The target is the bacterial transcriptional regulator MraZ.

Target sequence: MDNPPLLWITVRSGPQIEKGRVAIPSKFRSKISGGAIITRGLDKCLFVFTKTDWEKLAGKLIELPLAQANSRAFVRLMLSGASDVKLDVQGRILVPDYLRKYAGVKKAVKVIGVYNRMEVWDEKNWEAYKSKTESASDEIAEKMADLGI

Starting binder sequence: DDDDEDDEEEKKSLEQRIKRYEQLIFDLQQALKKNTVSSDASPEERMEAEMRKNVLKWAIAILQEDLEELKQ

Folding the sequences together gives this model.
């Protein structure tokens, strides 16, 4: 791998959710000016895709080697949790209520960019995730020191 | 005296839904194990495999959560 892609993670002081809307960082707005898809993410966050990347994802879901009888039912289950969203004139998107409940989003959010998507986190959940990740990294470093690495 | 039959059929229907989710999760987990790249894969092939890995992990997690709700 001569030129690996950079994994871009930008953590910003969280915009607040107002009437279900979240401001999108300005550097990401041009990528979703044609619309975006928001859905359930890993670790109780939300994933936001461009429509182009969502279409690529949906295509890959259809091509997964599943049992023939249930592959369409599987794709419908996965896609039905997603919602179309658009930027408003203030650069915000509406986060549907069922997704706010899934992610535990109360008021303050963190919006980060991860390679081919954005993630929307409740700020407290993000801080808890980040704290847990930092503790695991410290334990790994201690074990390596014990081993003389 | 007739409510026992309705409960029995509902239990069978729920068991079938649980088995269906379990089979889907198993199939996705097998696809995840098979999602590999050769040692001389291009950067594009590695990125595609990584994205496919993340899609599979995401789908498994969502279905596992739905399965947990069904079992409650």
């Amino acid at each position: 791998m001569d030129n690996p892609p950079l994994l871009w993670i930008t953590v910003r002081s969280g915009p607040q959710i107002e009437k279900g809307r979240v401001a999108i960082p300005s550097k990401f707005r041009s990528k979703i000016s044609g619309g975006a898809i928001i859905t359930r993410g890993l670790d109780k966050c939300l994933f936001v895709f461009t429509k182009t990347d969502w279409e690529k994802l949906a295509g890959k879901l259809i091509e997964l080697p599943l049992a023939q009888a249930n592959s369409r039912a599987f794709v419908r289950l996965m896609l039905s949790g997603a919602s179309d969203v658009k930027l408003d004139v203030q650069g915000r998107i509406l986060v549907p209520d069922y997704l706010r409940k899934y992610a535990g989003v109360k008021k303050a959010v963190k919006v980060i960019g991860v390679y081919n998507r954005m993630e929307v986190w409740d700020e407290k959940n993000w801080e808890a995730y980040k704290s847990k990740t930092e503790s695991a990294s410290d334990e790994i470093a201690e074990k390596m020191a014990d081993l003389g690495i | 005296d007739d409510d026992d039959e309705d409960d029995e059929e509902e239990k069978k229907s729920l068991e079938q839904r649980i088995k269906r989710y379990e089979q889907l999760i198993f199939d996705l987990q097998q696809a995840l194990k098979k999602n590999t790249v050769s040692s001389d894969a291009s950067p594009e092939e590695r990125m595609e495999a990584e994205m496919r890995k993340n899609v599979l992990k995401w789908a498994i997690a969502i279905l596992q959560e739905d399965l947990e709700e069904l079992k409650q």

Every structure and effect described here comes from computational prediction rather than measurement.

The first candidate changes the binder's Leu24 to Ile and Glu65 to Tyr. Leu24, in the first helix, rests against target Phe74, while Glu65, in the second, forms a salt bridge with target Lys44. The predicted effect is positive, and this becomes the working design. Ile24 touches target Asn70 and Ala73 as well as Phe74, Tyr65 trades the salt bridge for packing against target Tyr102, and binder Asp27 gains a hydrogen bond to the backbone of target Ala67. Broader packing may be responsible, though either mutation could supply the gain.

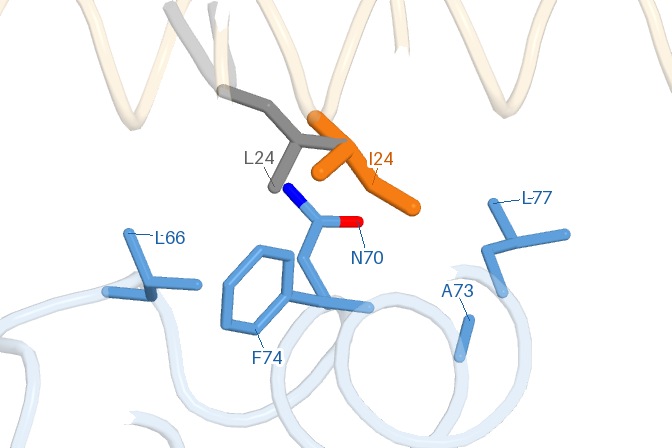
Leu24 to Ile beside target Asn70, Ala73 and Phe74, with the old side chain gray, the new one orange and target residues blue. In every panel, a dashed line is a polar contact in that particular model; the text goes by what most predictions agree on, which may be fewer bonds.

Next come Ile24 to Lys and Ala31 to Phe, both in the binder's first helix. Ile24 covers target Asn70, Ala73 and Phe74, and Ala31 meets target Pro65. The pair is computed to be strongly unfavorable. No reliable binding arrangement emerges, so new contacts cannot be assigned. Lysine may bring charge onto a largely nonpolar patch, or phenylalanine may crowd the loop around Pro65.

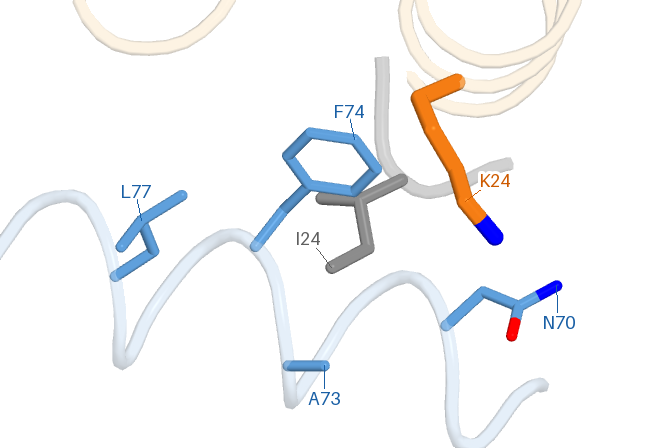
Ile24 to Lys, with target Asn70, Ala73, Phe74 and Leu77.

Another candidate combines Ala31 to Phe with Trp58 to Arg. Ala31 lies against target Pro65. Trp58, in the binder's second helix, hydrogen bonds to the backbone of target Arg40 and packs against target Gly41, Leu42, Phe47, Trp54, Leu57, Leu61 and Met78. The result is a large predicted loss, with the binder's position left uncertain. A flexible, charged arginine seems a poor replacement for a broad ring in this hydrophobic pocket, although Phe31 may share the blame.

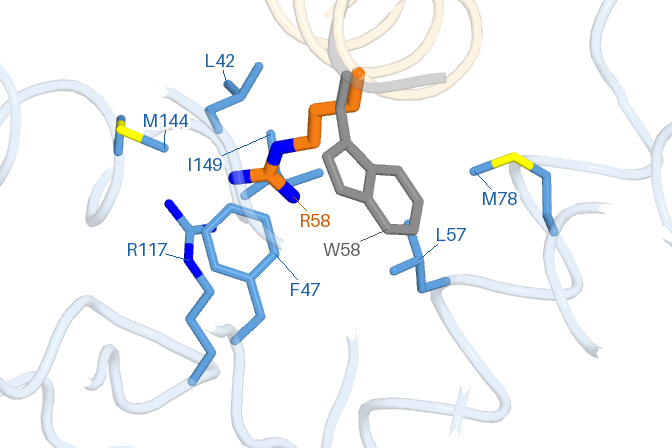
Trp58 to Arg, overlaid on the earlier design's pose, with target Leu42, Phe47, Leu57 and Met78.

The binder's second helix then receives Asn54 to Pro and Leu56 to Asp. Asn54 only grazes target Ile149, whereas Leu56 packs against target Leu64. This candidate scores far below the working design and has no dependable modelled complex. Proline lacks the backbone hydrogen that a helix normally uses, and aspartate puts a charge where two leucines met, so either could be disruptive.

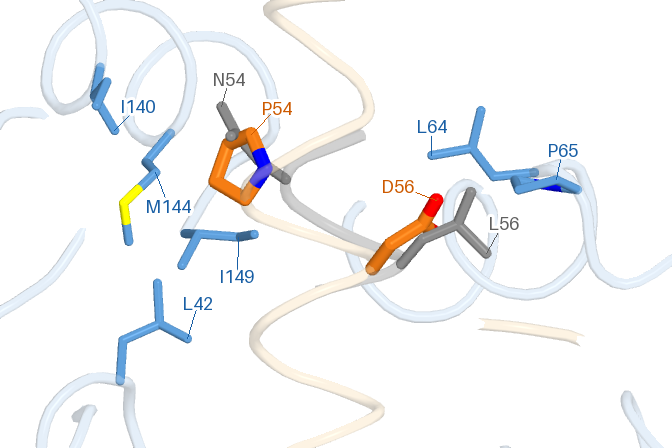
Asn54 to Pro and Leu56 to Asp, with target Leu64, Pro65 and Ile149.

Ile24 to Glu is tested alone, replacing the binder side chain that lies over target Asn70, Ala73 and Phe74. It is predicted to be deleterious. The binder can no longer be placed with confidence, and here one mutation is responsible. The patch probably favors a hydrophobic partner, since burying a carboxylate strips away its water. That reading also fits the earlier lysine candidate.

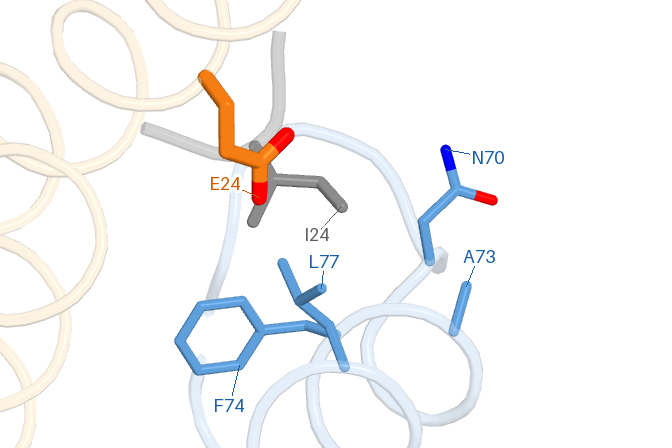
Ile24 to Glu, with target Asn70, Ala73, Phe74 and Leu77.

The following candidate carries Asp27 to Gln and Ile62 to Val. In the binder's first helix, Asp27 hydrogen bonds to target Asn70 and the backbone of target Ala67; in the second, Ile62 packs against target Arg40 and Met78. A predicted gain makes this the working design. Both new residues keep those partners, while binder Arg52 loses contact with target Leu64. The contacts do not explain the gain, though a neutral amide may be easier to bury than aspartate, or valine may fit more comfortably.

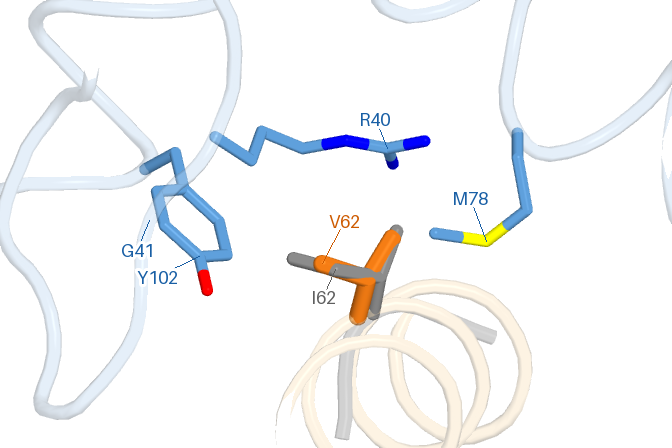
Ile62 to Val, with target Arg40, Gly41, Met78 and Tyr102.

Asn54 to Val is paired with Trp58 to Thr. In the working design, Asn54 touches target Leu147, and Trp58 fills the pocket lined by target Leu42, Phe47 and their neighbors. The predicted effect is strongly negative, and no trustworthy pose remains. Threonine is probably too small to fill the pocket or reach the backbone of target Arg40. Both new residues also branch close to the backbone, which tends to weaken a helix.

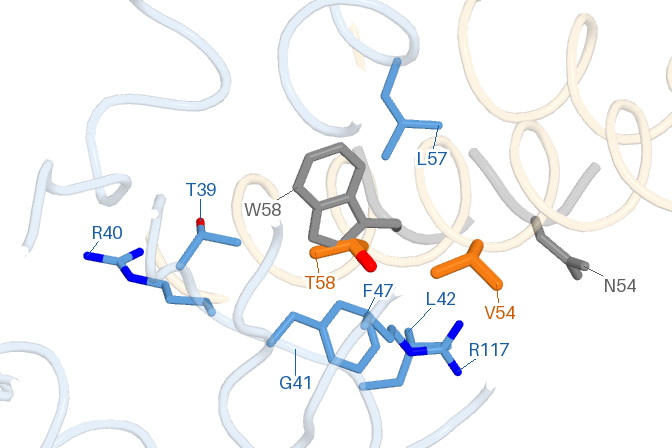
Trp58 to Thr and Asn54 to Val, with target Arg40, Leu42, Phe47 and Leu57.

Two mutations in the binder's first helix follow, Arg20 to Trp and Gln27 to Trp. Arg20 rests on target Ala73, and Gln27 makes the hydrogen bonds to target Ala67 and Asn70. Together they are computed to be highly unfavorable. Trp20 still meets Ala73, but Trp27 merely packs against Asn70. Binder Ile24 loses Asn70, while binder Val55 picks up target Leu61. The missing hydrogen bonds are a likely cost, although bulk at position 20 may contribute.

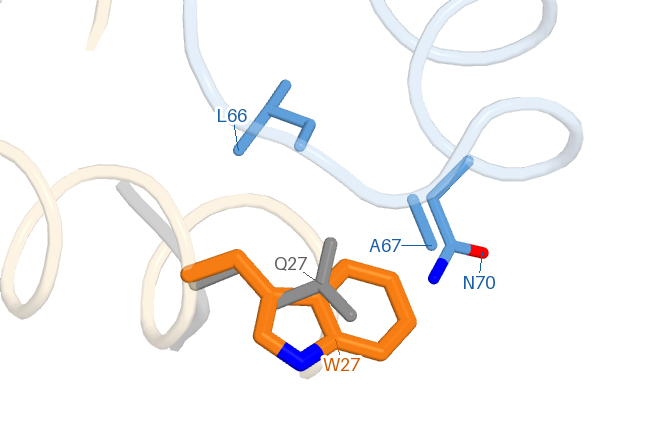
Gln27 to Trp, with target Leu66, Ala67 and Asn70.

The next candidate has Thr36 to Val and Asn54 to Gly. Thr36 sits in a binder loop without a persistent target contact, and Asn54 touches target Leu147. The combination is predicted to be neutral, and the working design stays as it is. Neither new residue holds a steady contact. The Leu147 interaction therefore appears dispensable, suggesting that the earlier losses involving position 54 had other causes than giving up asparagine.

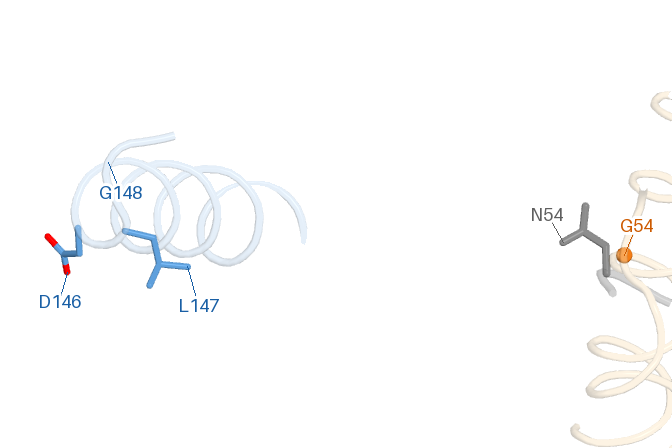
Asn54 to Gly, with target Asp146, Leu147 and Gly148.

Tyr21 to Asp and Val62 to Leu alter one residue in each binder helix. Tyr21 packs against target Leu77, and Val62 against target Arg40 and Met78. The candidate scores below the working design. Leu62 keeps its partners, but Asp21 has no lasting contact. Elsewhere, binder Ile24 and Gln27 gain target Leu66 and binder Trp58 gains target Thr39, while Ile24 loses Ala73, Gln27 loses its Ala67 hydrogen bond, and binder Leu28 loses target Phe74. Removing the ring at position 21 may let the first helix shift, though the longer Leu62 could also disturb the fit.

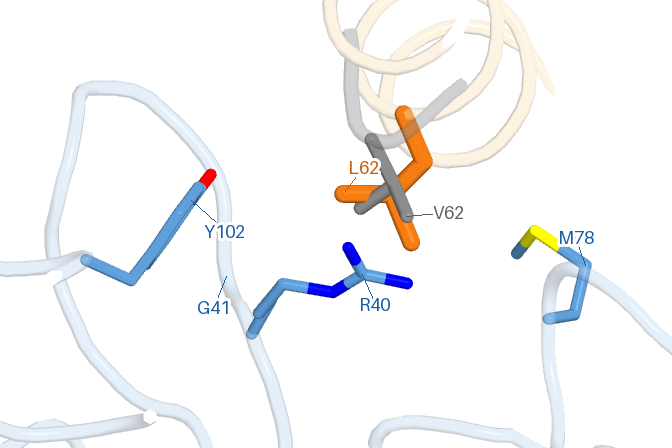
Val62 to Leu, with target Arg40, Gly41, Met78 and Tyr102.

Gln27 to Arg and Ala31 to Met both face a target loop, where Gln27 hydrogen bonds to Ala67 and nearby Asn70, and Ala31 touches Pro65. The outcome is a predicted loss. Met31 spreads over target Leu64, Pro65 and Leu66, but Arg27 only packs against Leu66, a contact that binder Leu28 loses. The added nonpolar contact apparently fails to make up for the hydrogen bonds.

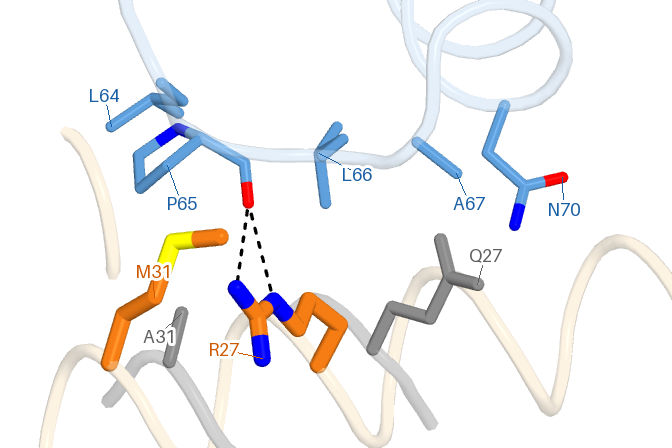
Gln27 to Arg and Ala31 to Met, with target Leu64, Pro65, Leu66, Ala67 and Asn70.

Ile24 to Leu restores the binder's original residue over target Asn70, Ala73 and Phe74, and is accompanied by Trp58 to Phe in the hydrophobic pocket. The pair is predicted to be severely deleterious, leaving no convincing bound arrangement. Since the starting design accommodates Leu24, suspicion falls mainly on Phe58. Although aromatic, phenylalanine is smaller than tryptophan and lacks the ring NH that can hydrogen bond to the backbone of target Arg40.

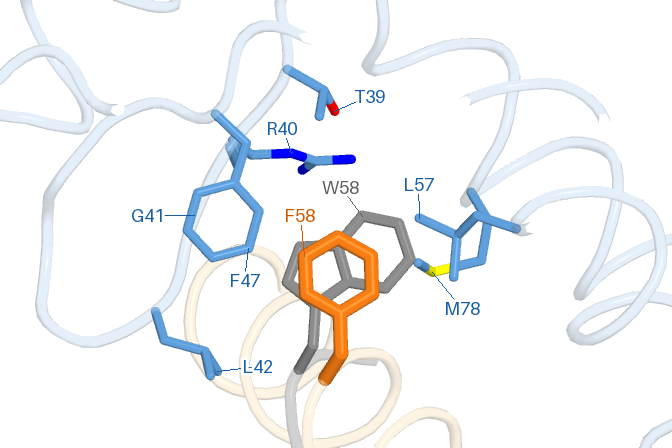
Trp58 to Phe, with target Arg40, Gly41, Leu42, Phe47, Leu57 and Met78.

A further candidate makes the mutations Gln27 to Tyr and Tyr65 to Phe. Gln27 hydrogen bonds to target Ala67 and Asn70, and Tyr65 lies against target Tyr102. It scores well below the working design. Phe65 preserves its contact and binder Val55 gains target Leu61, but Tyr27 only brushes target Leu66 and Asn70. As with tryptophan and arginine at position 27, the lost hydrogen bonds are the likeliest cause, although the hydroxyl removed from position 65 may matter too.

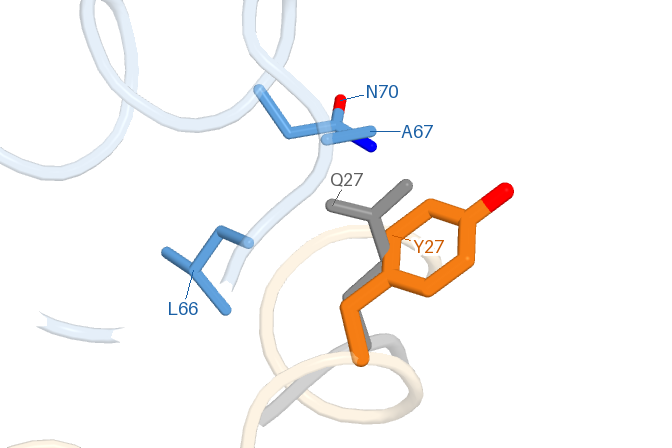
Gln27 to Tyr, with target Leu66, Ala67 and Asn70.

Tyr21 to Phe and Leu28 to Phe change the binder's first helix where Tyr21 meets target Leu77 and Leu28 nestles against target Leu66 and Phe74. A large loss is predicted, and the complex cannot be modelled reliably. A rigid ring may not fit the space that Leu28 occupies, but the effect of removing the Tyr21 hydroxyl cannot be separated from this.

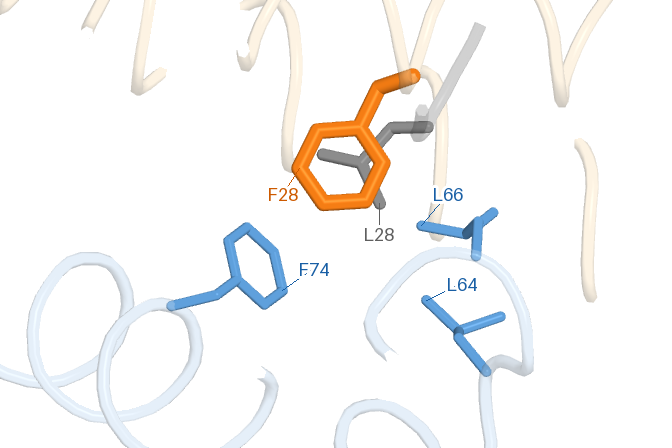
Leu28 to Phe, with target Leu64, Leu66 and Phe74.

Ala59 to Ser is a single mutation in the binder's second helix, at a residue touching target Phe74 and Met78. It is computed to be favorable and enters the working design. Ser59 keeps both partners, and binder Gln27 adds packing against target Asn70. Serine makes no evident hydrogen bond to the target, so the contacts leave the gain largely unexplained; a subtle adjustment of fit is possible.

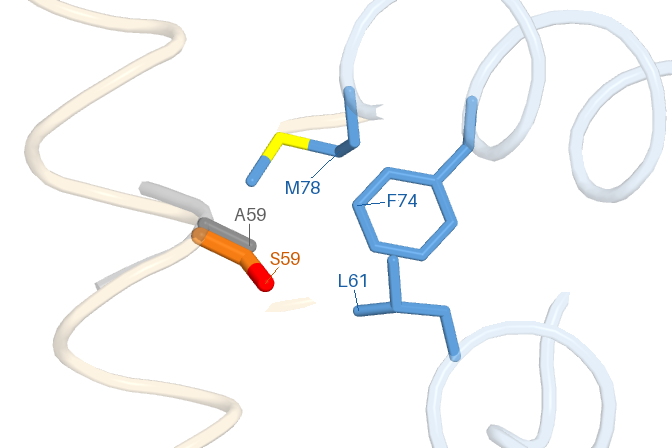
Ala59 to Ser, with target Leu61, Phe74 and Met78.

Tyr21 to Asp now appears with Gln23 to Phe. Binder Tyr21 packs against target Leu77, while Gln23 makes only glancing contact with target Asn70. The predicted effect is negative. Asp21 and Phe23 scarcely reach those respective partners, and binder Gln27 gains target Leu66 but loses its Ala67 hydrogen bond and its packing against Asn70. Both Asp21 candidates lose that bond, which suggests that tyrosine helps hold the first helix in place.

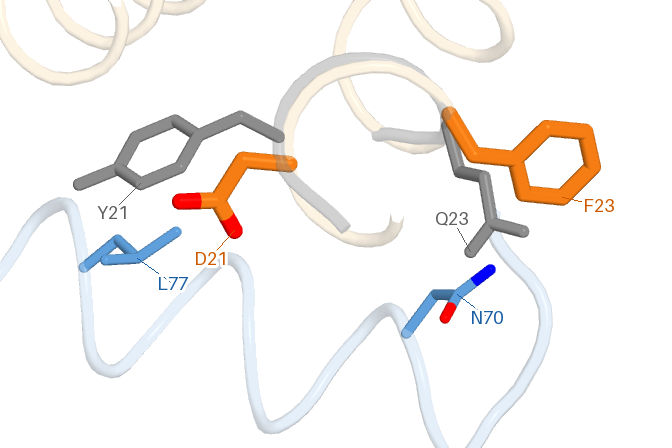
Tyr21 to Asp and Gln23 to Phe, with target Asn70 and Leu77.

In the binder's second helix, Met51 to Ser is combined with Val55 to Glu. Met51 leans on target Lys60, and Val55 on target Leu57. This is computed to be very unfavorable, with no well-defined placement of the binder. Glutamate would put a charge beside the target leucines bordering the tryptophan pocket, a plausible cause, though shortening Met51 may also cost packing.

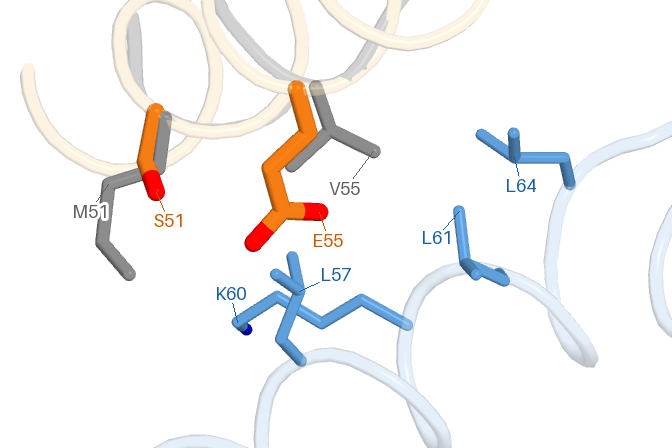
Val55 to Glu and Met51 to Ser, overlaid on the earlier design's pose, with target Leu57, Lys60, Leu61 and Leu64.

Leu28 to Met and Glu69 to Asp are tested together. Binder Leu28 packs against target Leu66 and Phe74, and binder Glu69 forms a salt bridge with target Lys101. The candidate scores far below the working design. Met28 keeps both partners, but Asp69 makes no stable contact, and binder Gln27 loses its Ala67 hydrogen bond. Aspartate may be too short to reach the lysine, and methionine may seat the first helix differently.

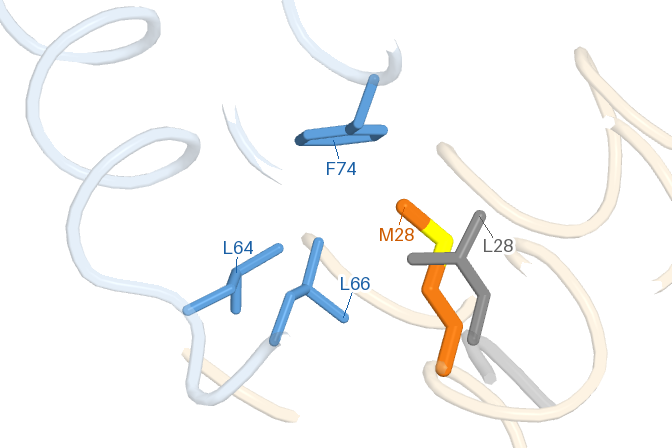
Leu28 to Met, with target Leu64, Leu66 and Phe74.

Gln23 to Ser and Ala31 to Leu modify the binder's first helix, where Gln23 skims target Asn70 and Ala31 touches target Pro65. The pair is predicted to be beneficial and is carried forward. Ser23 hydrogen bonds to Asn70, Leu31 covers target Leu64 as well as Pro65, and binder Gln27 gains target Leu66, while binder Met51 loses target Lys60. The new hydrogen bond and the wider packing could each help, here with Gln27's own bonds intact.

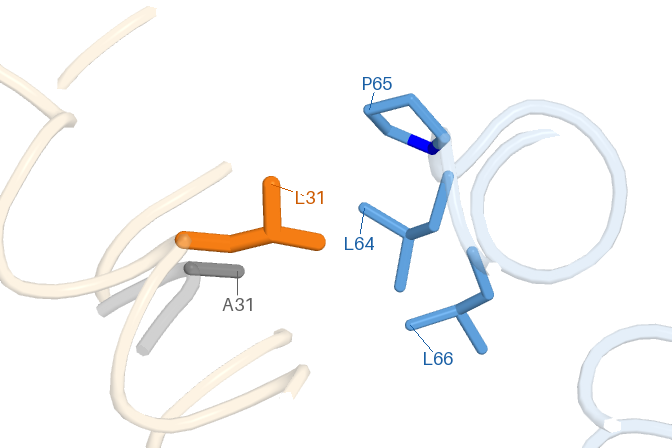
Ala31 to Leu, with target Leu64, Pro65 and Leu66.

This candidate is the best overall. It has a confidently predicted interface and scores far above the starting design, from which it differs by Ser23, Ile24, Gln27, Leu31, Ser59, Val62 and Tyr65.

Final binder sequence: DDDDEDDEEEKKSLEQRIKRYESIIFQLQQLLKKNTVSSDASPEERMEAEMRKNVLKWSIAVLQYDLEELKQ

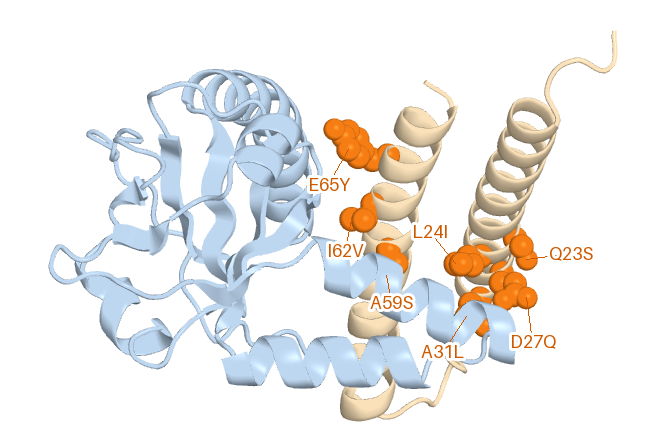
The whole final complex, with the target pale blue, the binder pale orange and side chains that differ from the start as orange spheres.

The predictions favor a binder whose second helix places Trp58 in the target's hydrophobic pocket, hydrogen bonded to the backbone of target Arg40. Around it, they favor nonpolar Val55, Leu56, Val62 and Leu63, a small Ser59 against target Phe74 and Met78, and Tyr65 against target Tyr102. The favored designs also retain salt-bridging Asp66, opposite target Arg40, and Glu69.

On the binder's first helix, the preferred pattern is Tyr21 against target Leu77, with aliphatic Ile24, Leu28 and Leu31 covering the surface from target Phe74 to Leu64. Polar Ser23 and Gln27 supply hydrogen bonds to target Asn70 and, from Gln27, to the Ala67 backbone. The predictions argue against replacing Trp58, placing charge at binder positions 21, 24, 55 or 56, putting aromatic residues or arginine at 27, exchanging Leu28 for phenylalanine or methionine, and introducing proline into a helix. Apart from charge at position 24, these cautions are inferred from paired mutations.